# Shaping a nanobody against a DUF6455 family protein

The target is a small DUF6455 family protein from Rhodobacterales, and the sequence used here may be just one domain of it. The site is a mostly helical surface that mixes nonpolar patches with charged side chains.

Target sequence: MSSNILHLGDPVTHFWMTRAVARIMGVNLSDAMAEGALSAKAYSDMVTTCRKCPLVAECQHWLATEAVPQNAAFEGCPNRCTLERLQ

Starting nanobody: QVQLVESGGGLVRPGGSLRLSCAASGSISSLGMVGWYRQAPGKQRELVARIVLEDVKAYADSVKGRFTISRDNAKNAVYLQMNSLKPEDTAVYYCNAETATFSEDDYWGQGTQVTVSS

This is the structural model for those sequences.
Amino acid sequence: MSSNILHLGDPVTHFWMTRAVARIMGVNLSDAMAEGALSAKAYSDMVTTCRKCPLVAECQHWLATEAVPQNAAFEGCPNRCTLERLQ
Amino acid sequence: QVQLVESGGGLVRPGGSLRLSCAASGSISSLGMVGWYRQAPGKQRELVARIVLEDVKAYADSVKGRFTISRDNAKNAVYLQMNSLKPEDTAVYYCNAETATFSEDDYWGQGTQVTVSS
Repeated sequence: MSSNILHLGDPVTHFWMTRAVARIMGVNLSDAMAEGALSAKAYSDMVTTCRKCPLVAECQHWLATEAVPQNAAFEGCPNRCTLERLQ
Repeated sequence: QVQLVESGGGLVRPGGSLRLSCAASGSISSLGMVGWYRQAPGKQRELVARIVLEDVKAYADSVKGRFTISRDNAKNAVYLQMNSLKPEDTAVYYCNAETATFSEDDYWGQGTQVTVSS
């Protein structure tokens, strides 16, 4: 019998991972909020979405290989579509 | 408020090394994204190296294998070790650090000049 208990990743870790992924995609989330393209709730929801992601090691590897803006997040990022819309 | 002060710049011959330091007036351990940027005259500021969390490190292609970013939370500092320096590394180097807020406040140092002259 599998457990359906949702185990969220560390909130501090995923806060910074969400921001770092956005930056590599050329998205400034606070500018998006100031422009009305992203609500504070939607930003918070992105962090929660990131905390549900099982690909932490792959994400951190991608963050370590990319210092220049990219058009897309790493394959499998659950925030990919949201971030592409904010580009 | 966090204040950042860079040091360690200078004049060096090609192939030489420098170590830049970024000293923070607040606890740097609460700053989850810290980076070194550089700006040469007439060019846009560009990212050189970034450290996210404790040890997720990224480098611009032009410096990979030559530069190493590190942080020392006990000393409240971030470092950029620059080896095998080339004339094209000549720039003002800036430290940038961000806070854990949705406003994404960031802080910049005043910069330190690095000159690599043959």

Every structure and outcome here comes from computation, and nothing has been measured. Numbering runs sequentially along each chain and follows no antibody scheme.

At the start, the nanobody's CDR1 loop lies against the target's Trp16, Arg19, Ala20 and Arg23. CDR2 reaches from the target's Thr13 and Trp16 across to Gln60, Leu63 and Ala64, while CDR3 meets both arginines, Phe15, Ser30 and Tyr43. Each mutant is made from the baseline, meaning the best design so far, and is compared with it. Replacements are always in the binder.

## 1. Positions 32, 102 and 103

Is predicted binding worse or better with serine in place of Gly32, leucine in place of Phe102 and tyrosine in place of Ser103? Much worse.

In the baseline, Gly32 grazes the target's Trp16, Phe102 rests on the target's Phe15, Tyr43 and Ser44, and Ser103 makes a backbone hydrogen bond to the target's Ser30. The mutant has no reliable bound position, so the loss cannot be traced to one replacement.

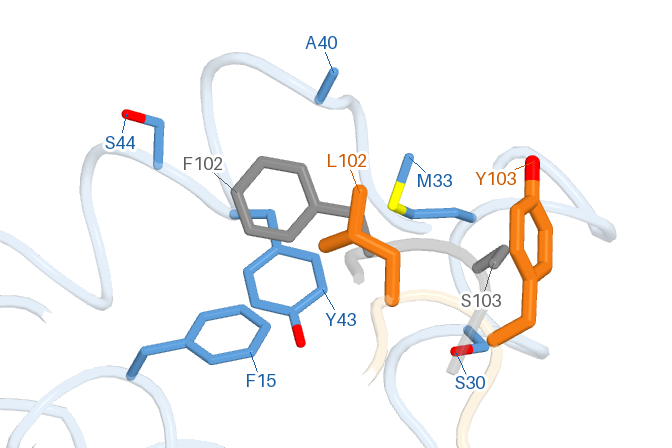
Leucine in place of Phe102 and tyrosine in place of Ser103, near the target's Phe15, Ser30 and Tyr43, with old side chains gray, new ones orange and target residues blue. The close-ups each come from a single predicted structure, whose polar contacts are dashed; the text counts only contacts that most of the models share.

## 2. Positions 32, 99 and 102

What happens to modelled binding with threonine in place of Gly32, glutamine in place of Thr99 and methionine in place of Phe102? It gets far weaker.

Thr99 normally makes a backbone hydrogen bond to the target's Arg19, but again no trustworthy complex emerges. Both mutants so far give position 32 a side chain and remove the ring at 102, and either could be responsible.

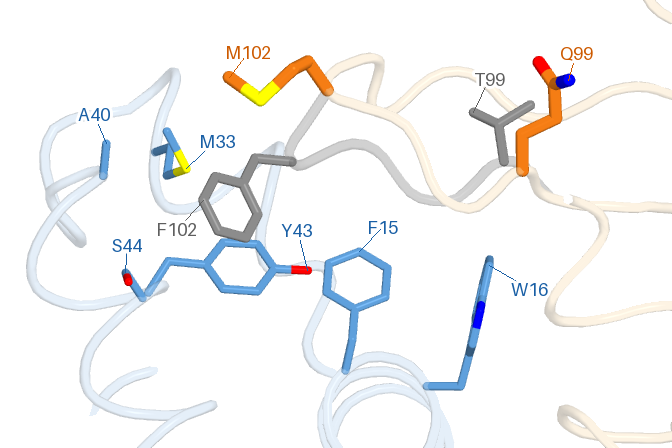
Methionine in place of Phe102 and glutamine in place of Thr99, overlaid on the baseline's pose near the target's Phe15, Trp16 and Tyr43.

## 3. Position 98

Compared with the baseline, does aspartate in place of Glu98 improve predicted binding? Yes, and this mutant becomes the baseline.

Both acids touch the target's Trp16 and form salt bridges with its Arg19 and Arg23. Aspartate is one carbon shorter, and the contacts around it shift. The binder's Ala100 now meets the target's Arg19, and Phe102 meets the target's Met33. Thr99 and Thr101 lose their backbone hydrogen bonds to Arg19, with Thr101 bonding to the target's Ser30 instead, and the binder's own Met33 leaves Arg23. The shorter acid may let CDR3 settle better while keeping the charges paired.

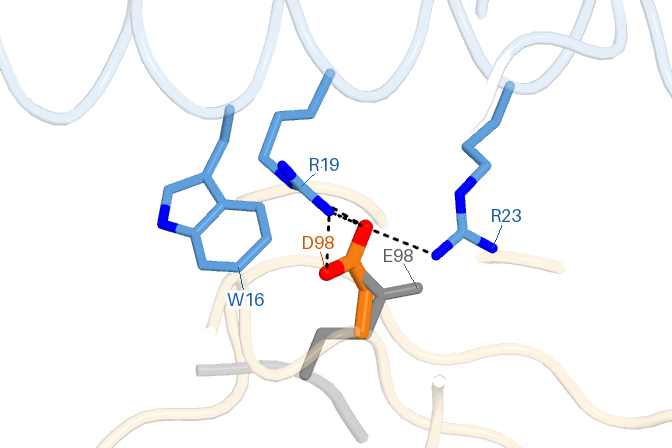
Aspartate in place of Glu98, with the target's Trp16, Arg19 and Arg23.

## 4. Position 57

Is computed binding worse or better with asparagine in place of Lys57? Far worse.

This CDR2 residue only brushes the target's Ala64, before and after. The replacement removes a positive charge, but the contacts do not explain so large a drop.

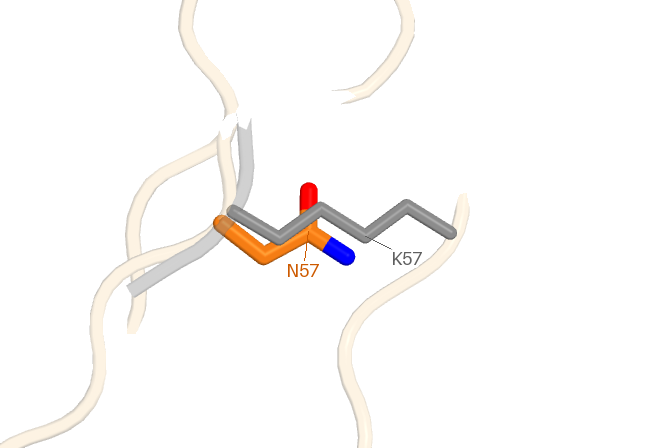
Asparagine in place of Lys57, with no target residue near enough to be drawn.

## 5. Positions 33, 56 and 105

What happens to predicted binding with isoleucine in place of both Met33 and Val56, and serine in place of Asp105? It improves, and all three carry forward.

Ile33 keeps methionine's contacts with the target's Trp16, Arg19 and Ala20, using a less flexible side chain. Ile56 brings an extra carbon to the same Gln60, Leu63 and Ala64 patch that valine covers. Asp105 sits close to the target's Asp31, like charge against like, whereas serine hydrogen-bonds to it. Relieving that repulsion is a plausible benefit, though none of the three is tested alone.

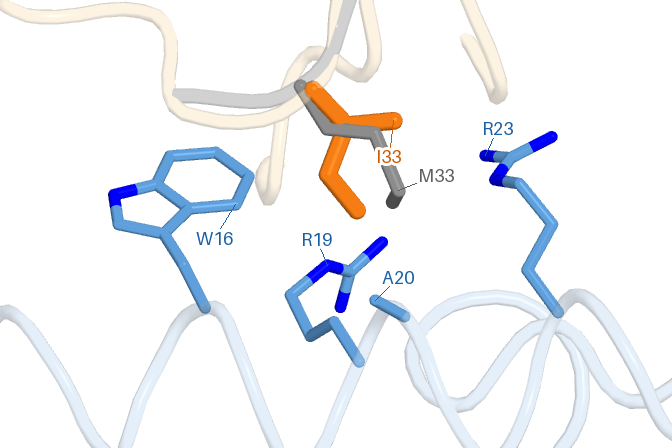
Isoleucine in place of the binder's Met33, with the target's Trp16, Arg19, Ala20 and Arg23.

## 6. Positions 32, 50 and 98

Does modelled binding improve with glutamine in place of Gly32 and tyrosine in place of both Arg50 and Asp98? No, it declines sharply.

The mutant finds no convincing placement. It gives up the acid that pairs with the target's Arg19 and Arg23, the arginine that hydrogen-bonds to the backbone of the target's Glu66, and the glycine beside Trp16. Their separate effects are unknown.

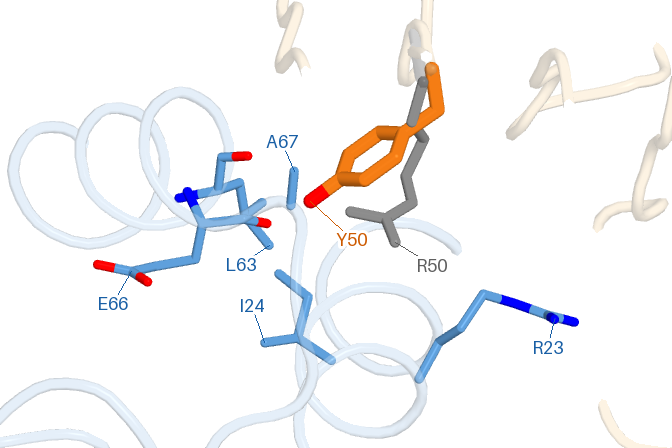
Tyrosine in place of Arg50, overlaid on the baseline's pose near the target's Ile24, Leu63 and Glu66.

## 7. Position 53

Is predicted binding worse or better with glutamate in place of Leu53? Much worse.

Leucine lies against the target's Thr13 and Trp16, while glutamate hardly reaches Trp16. The binder's Asp98 also loses touch with that ring. New contacts from Val52 to Trp16 and from Asp106 to the target's Asn28 do not compensate. This spot probably needs a nonpolar side chain, since a carboxylate is costly to pull out of water without a partner.

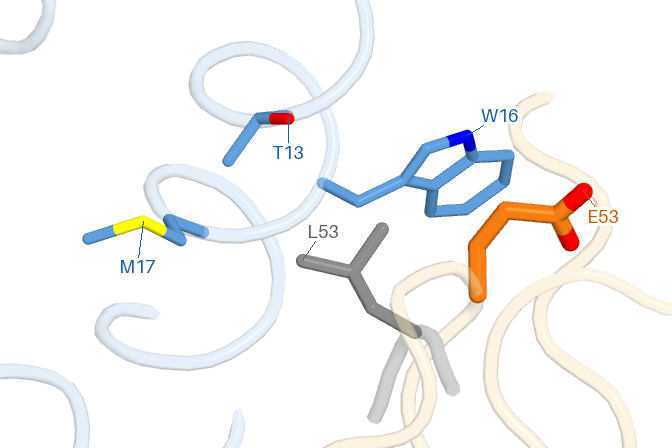
Glutamate in place of Leu53, with the target's Thr13, Trp16 and Met17.

## 8. Position 52

What happens to computed binding with isoleucine in place of Val52? Very little, so the baseline stays.

Isoleucine keeps valine's contact with the target's Ala20 and extends to Leu63, but the binder's Arg50 loses its hydrogen bond to the target's Glu66 backbone. The gain and loss may cancel.

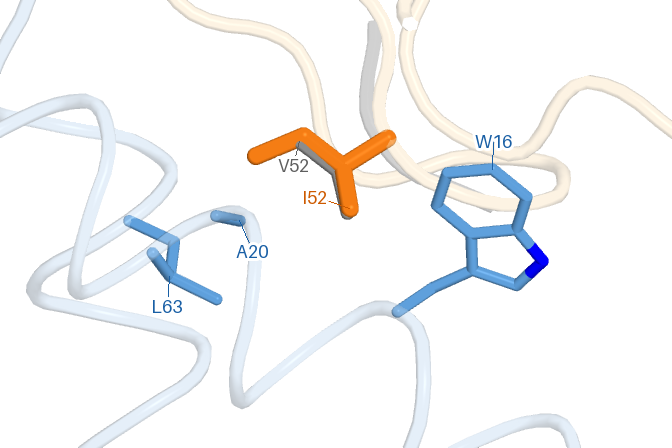
Isoleucine in place of Val52, with the target's Trp16, Ala20 and Leu63.

## 9. Positions 31, 52 and 98

Does predicted binding improve with isoleucine in place of both Leu31 and Val52, and glutamate in place of Asp98? No, it falls a long way.

Position 31 skims the target's Trp16 either way, and Ile52 makes the same trade as before. Glutamate keeps both salt bridges but loses Trp16. The binder's Thr99 regains its backbone bond to the target's Arg19, Ala100 leaves that arginine, and Phe102 picks up the target's Tyr43. This partial reversal of the third mutant fits a preference for the shorter acid, although Ile31 may share the blame.

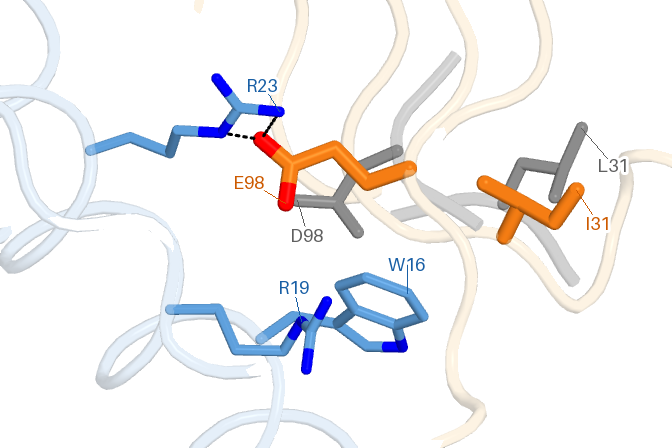
Glutamate in place of Asp98 and isoleucine in place of Leu31, with the target's Trp16, Arg19 and Arg23.

## 10. Position 32

Is modelled binding worse or better with tyrosine in place of Gly32? Far worse.

This replacement alone leaves the nanobody without a dependable bound position. Serine, threonine and glutamine here accompany the same result, though always alongside other changes. There may be little room next to the target's Trp16, or CDR1 may need a backbone shape that glycine adopts most easily.

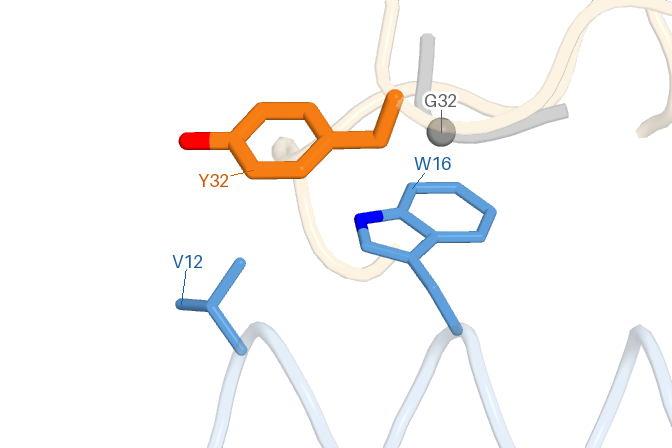
Tyrosine in place of Gly32, with the target's Val12 and Trp16.

## 11. Position 30

What happens to predicted binding with tyrosine in place of the binder's Ser30? It is roughly unchanged, and the baseline stays.

Serine scarcely meets the target's Trp16, whereas tyrosine rests against it. The binder's Arg50 also gains contact with the target's Ile24 and a hydrogen bond to the Leu63 backbone. The ring evidently fits, but additional contacts need not bring a benefit.

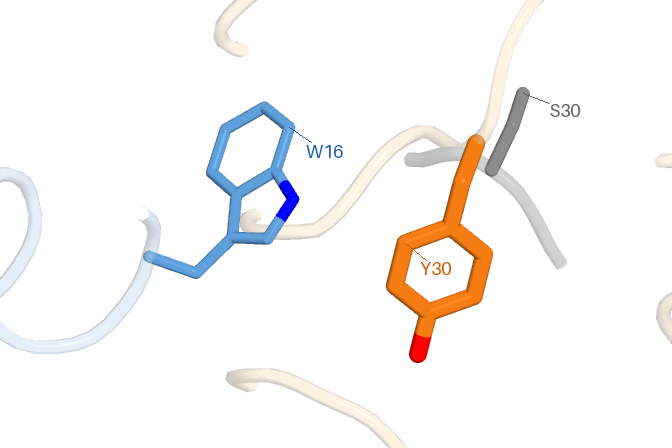
Tyrosine in place of the binder's Ser30, with the target's Trp16.

## 12. Position 98

Does computed binding improve with valine in place of Asp98? No, it declines.

Valine still touches the target's Trp16 and Arg23 but cannot form either salt bridge, and the binder's Ala100 slips off the target's Arg19. Arg50 gains the same contacts as in the previous mutant. The missing negative charge is the likeliest cause of the decline.

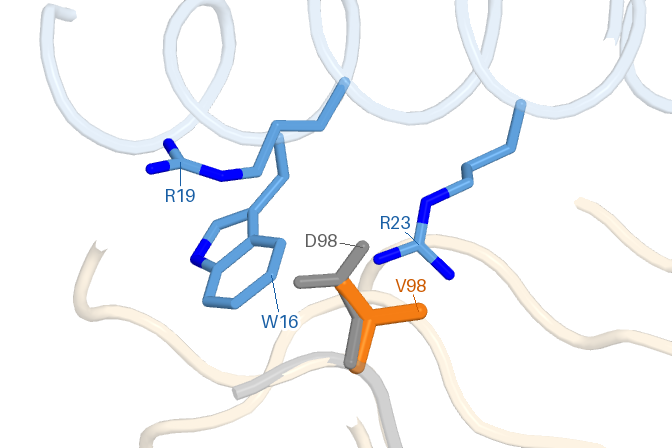
Valine in place of Asp98, with the target's Trp16, Arg19 and Arg23.

## 13. Position 59

Is predicted binding worse or better with leucine in place of Tyr59? Neither, so the baseline is kept.

Both side chains only graze the target's Ala67, and the one gain is between the binder's Phe102 and the target's Tyr43. The aromatic ring at 59 appears dispensable.

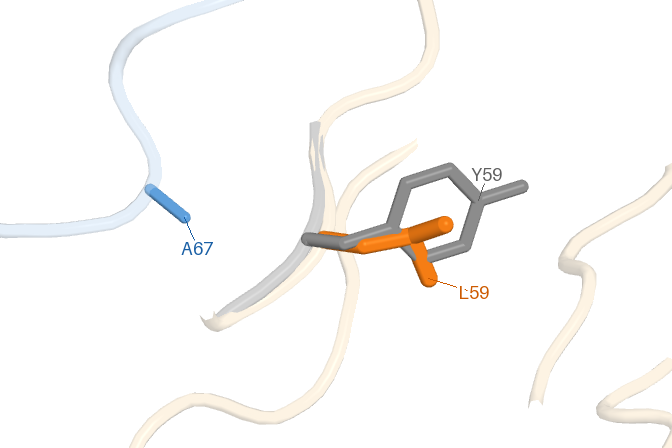
Leucine in place of Tyr59, with the target's Ala67.

## 14. Position 98

What happens to modelled binding with methionine in place of Asp98? It gets far weaker.

No credible complex forms. Like valine, methionine offers no charge to the target's Arg19 and Arg23, and it is also longer. Together with aspartate's advantage over glutamate, this suggests that both charge and compactness matter here.

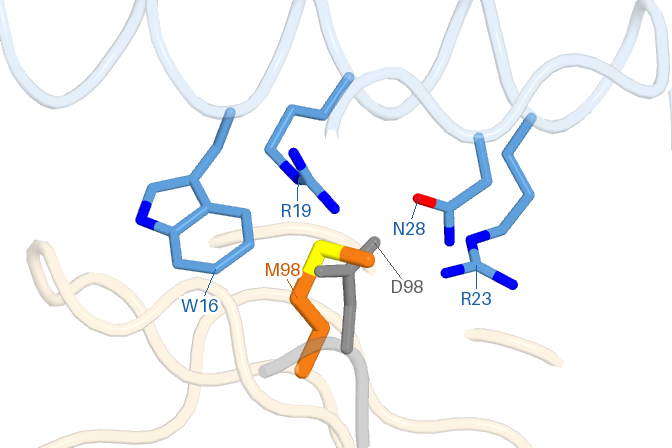
Methionine in place of Asp98, overlaid on the baseline's pose near the target's Trp16, Arg19 and Arg23.

## 15. Positions 52, 100 and 101

Does predicted binding improve with isoleucine in place of Val52, glycine in place of Ala100 and serine in place of Thr101? Yes, and this mutant becomes the baseline.

Ile52 again reaches the target's Leu63 while Arg50 loses its bond to Glu66. Glycine retains only a faint touch on the target's Phe15, Trp16 and Arg19, where alanine sits firmly. Ser101 keeps the backbone hydrogen bond to the target's Ser30, and Asp106 gains a hydrogen bond to its Asn28. Since Ile52 alone makes little difference, the smaller CDR3 residues probably contribute, perhaps by letting the loop sit more comfortably.

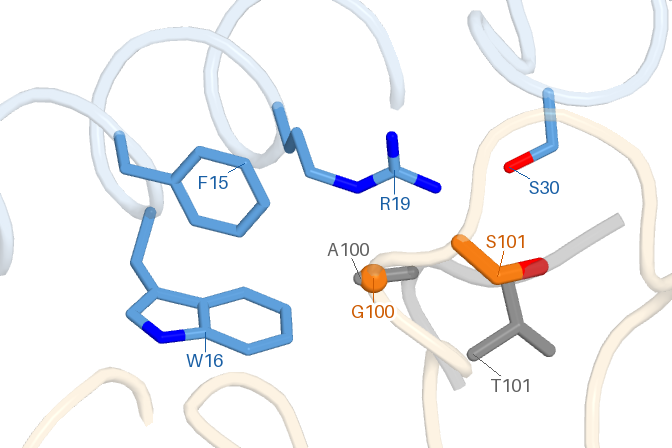
Glycine in place of Ala100 and serine in place of Thr101, with the target's Phe15, Trp16, Arg19 and Ser30.

## 16. Positions 31, 58 and 101

Is computed binding worse or better with proline in place of Leu31, tryptophan in place of Ala58 and aspartate in place of Ser101? Worse.

Proline, like leucine, only skims the target's Trp16, and Asp101 preserves the backbone bond to the target's Ser30. Tryptophan adds the target's Thr65 to alanine's contacts with Ala64 and Ala67, but the binder's framework Leu47 loses Ala67. The big ring may crowd this edge, though proline's stiffness or the new charge could also be at fault.

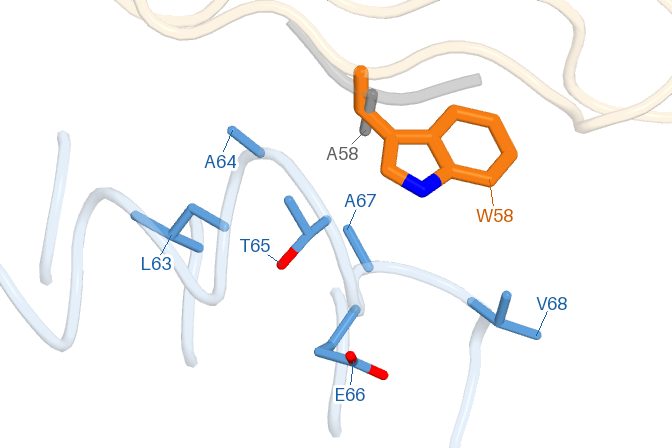
Tryptophan in place of Ala58, with the target's Ala64, Thr65 and Ala67.

## 17. Positions 30, 33 and 101

What happens to predicted binding with methionine in place of Ser30, valine in place of Ile33 and tyrosine in place of Ser101? It weakens greatly.

Met30 makes no lasting contact, giving up serine's light touch on the target's Trp16. Val33 keeps Trp16 and Ala20 but falls short of the target's Arg19. Tyr101 retains the backbone bond to the target's Ser30, and Arg50 recovers its bond to Glu66. Thinner packing at 33 or bulk at 101 could matter, but neither is isolated.

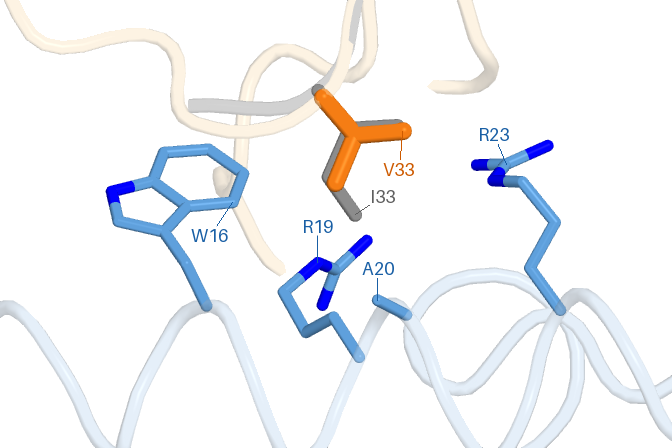
Valine in place of Ile33, with the target's Trp16, Arg19, Ala20 and Arg23.

## The best design and what the target wants

The best design is the fifteenth mutant, with a confidently modelled interface and much better predicted binding than the start. It differs from the start by Ile33, Ile52, Ile56, Asp98, Gly100, Ser101 and Ser105.

Final nanobody: QVQLVESGGGLVRPGGSLRLSCAASGSISSLGIVGWYRQAPGKQRELVARIILEDIKAYADSVKGRFTISRDNAKNAVYLQMNSLKPEDTAVYYCNADTGSFSESDYWGQGTQVTVSS

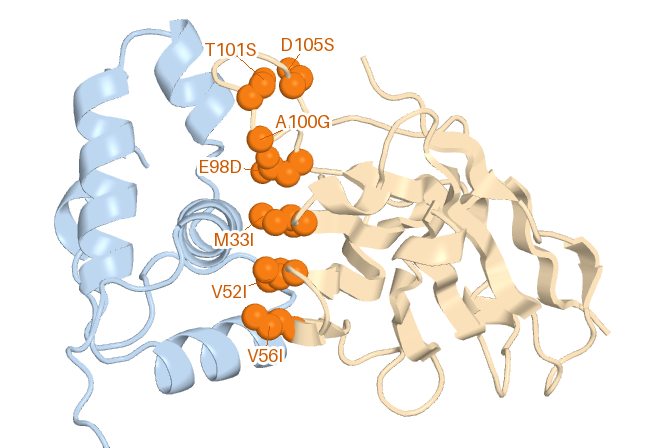
The whole final complex, with the target pale blue, the binder pale orange and side chains that differ from the start as orange spheres.

The predictions favor a short acid at binder position 98, facing the target's Arg19 and Arg23. In the final model, Asp106 also pairs with Arg23 and hydrogen-bonds to the target's Asn28.

Around these charges, they favor medium-sized nonpolar side chains. The binder's Leu53 covers the target's Thr13 and Trp16, Ile33 covers Trp16, Arg19 and Ala20, and Ile52 and Ile56 together span Ala20, Gln60, Leu63 and Ala64. At the edges, the binder's Leu47 and Ala58 meet the target's Ala67, and Phe102 rests on the target's Met33 and Tyr43. Small residues at 100 and 101 and a neutral one at 105 also appear suitable, though that evidence comes from combined replacements.

The predictions argue against a long or uncharged residue at 98 and an acid at 53. They also favor keeping Gly32 and Lys57, even though both make almost no contact with the target.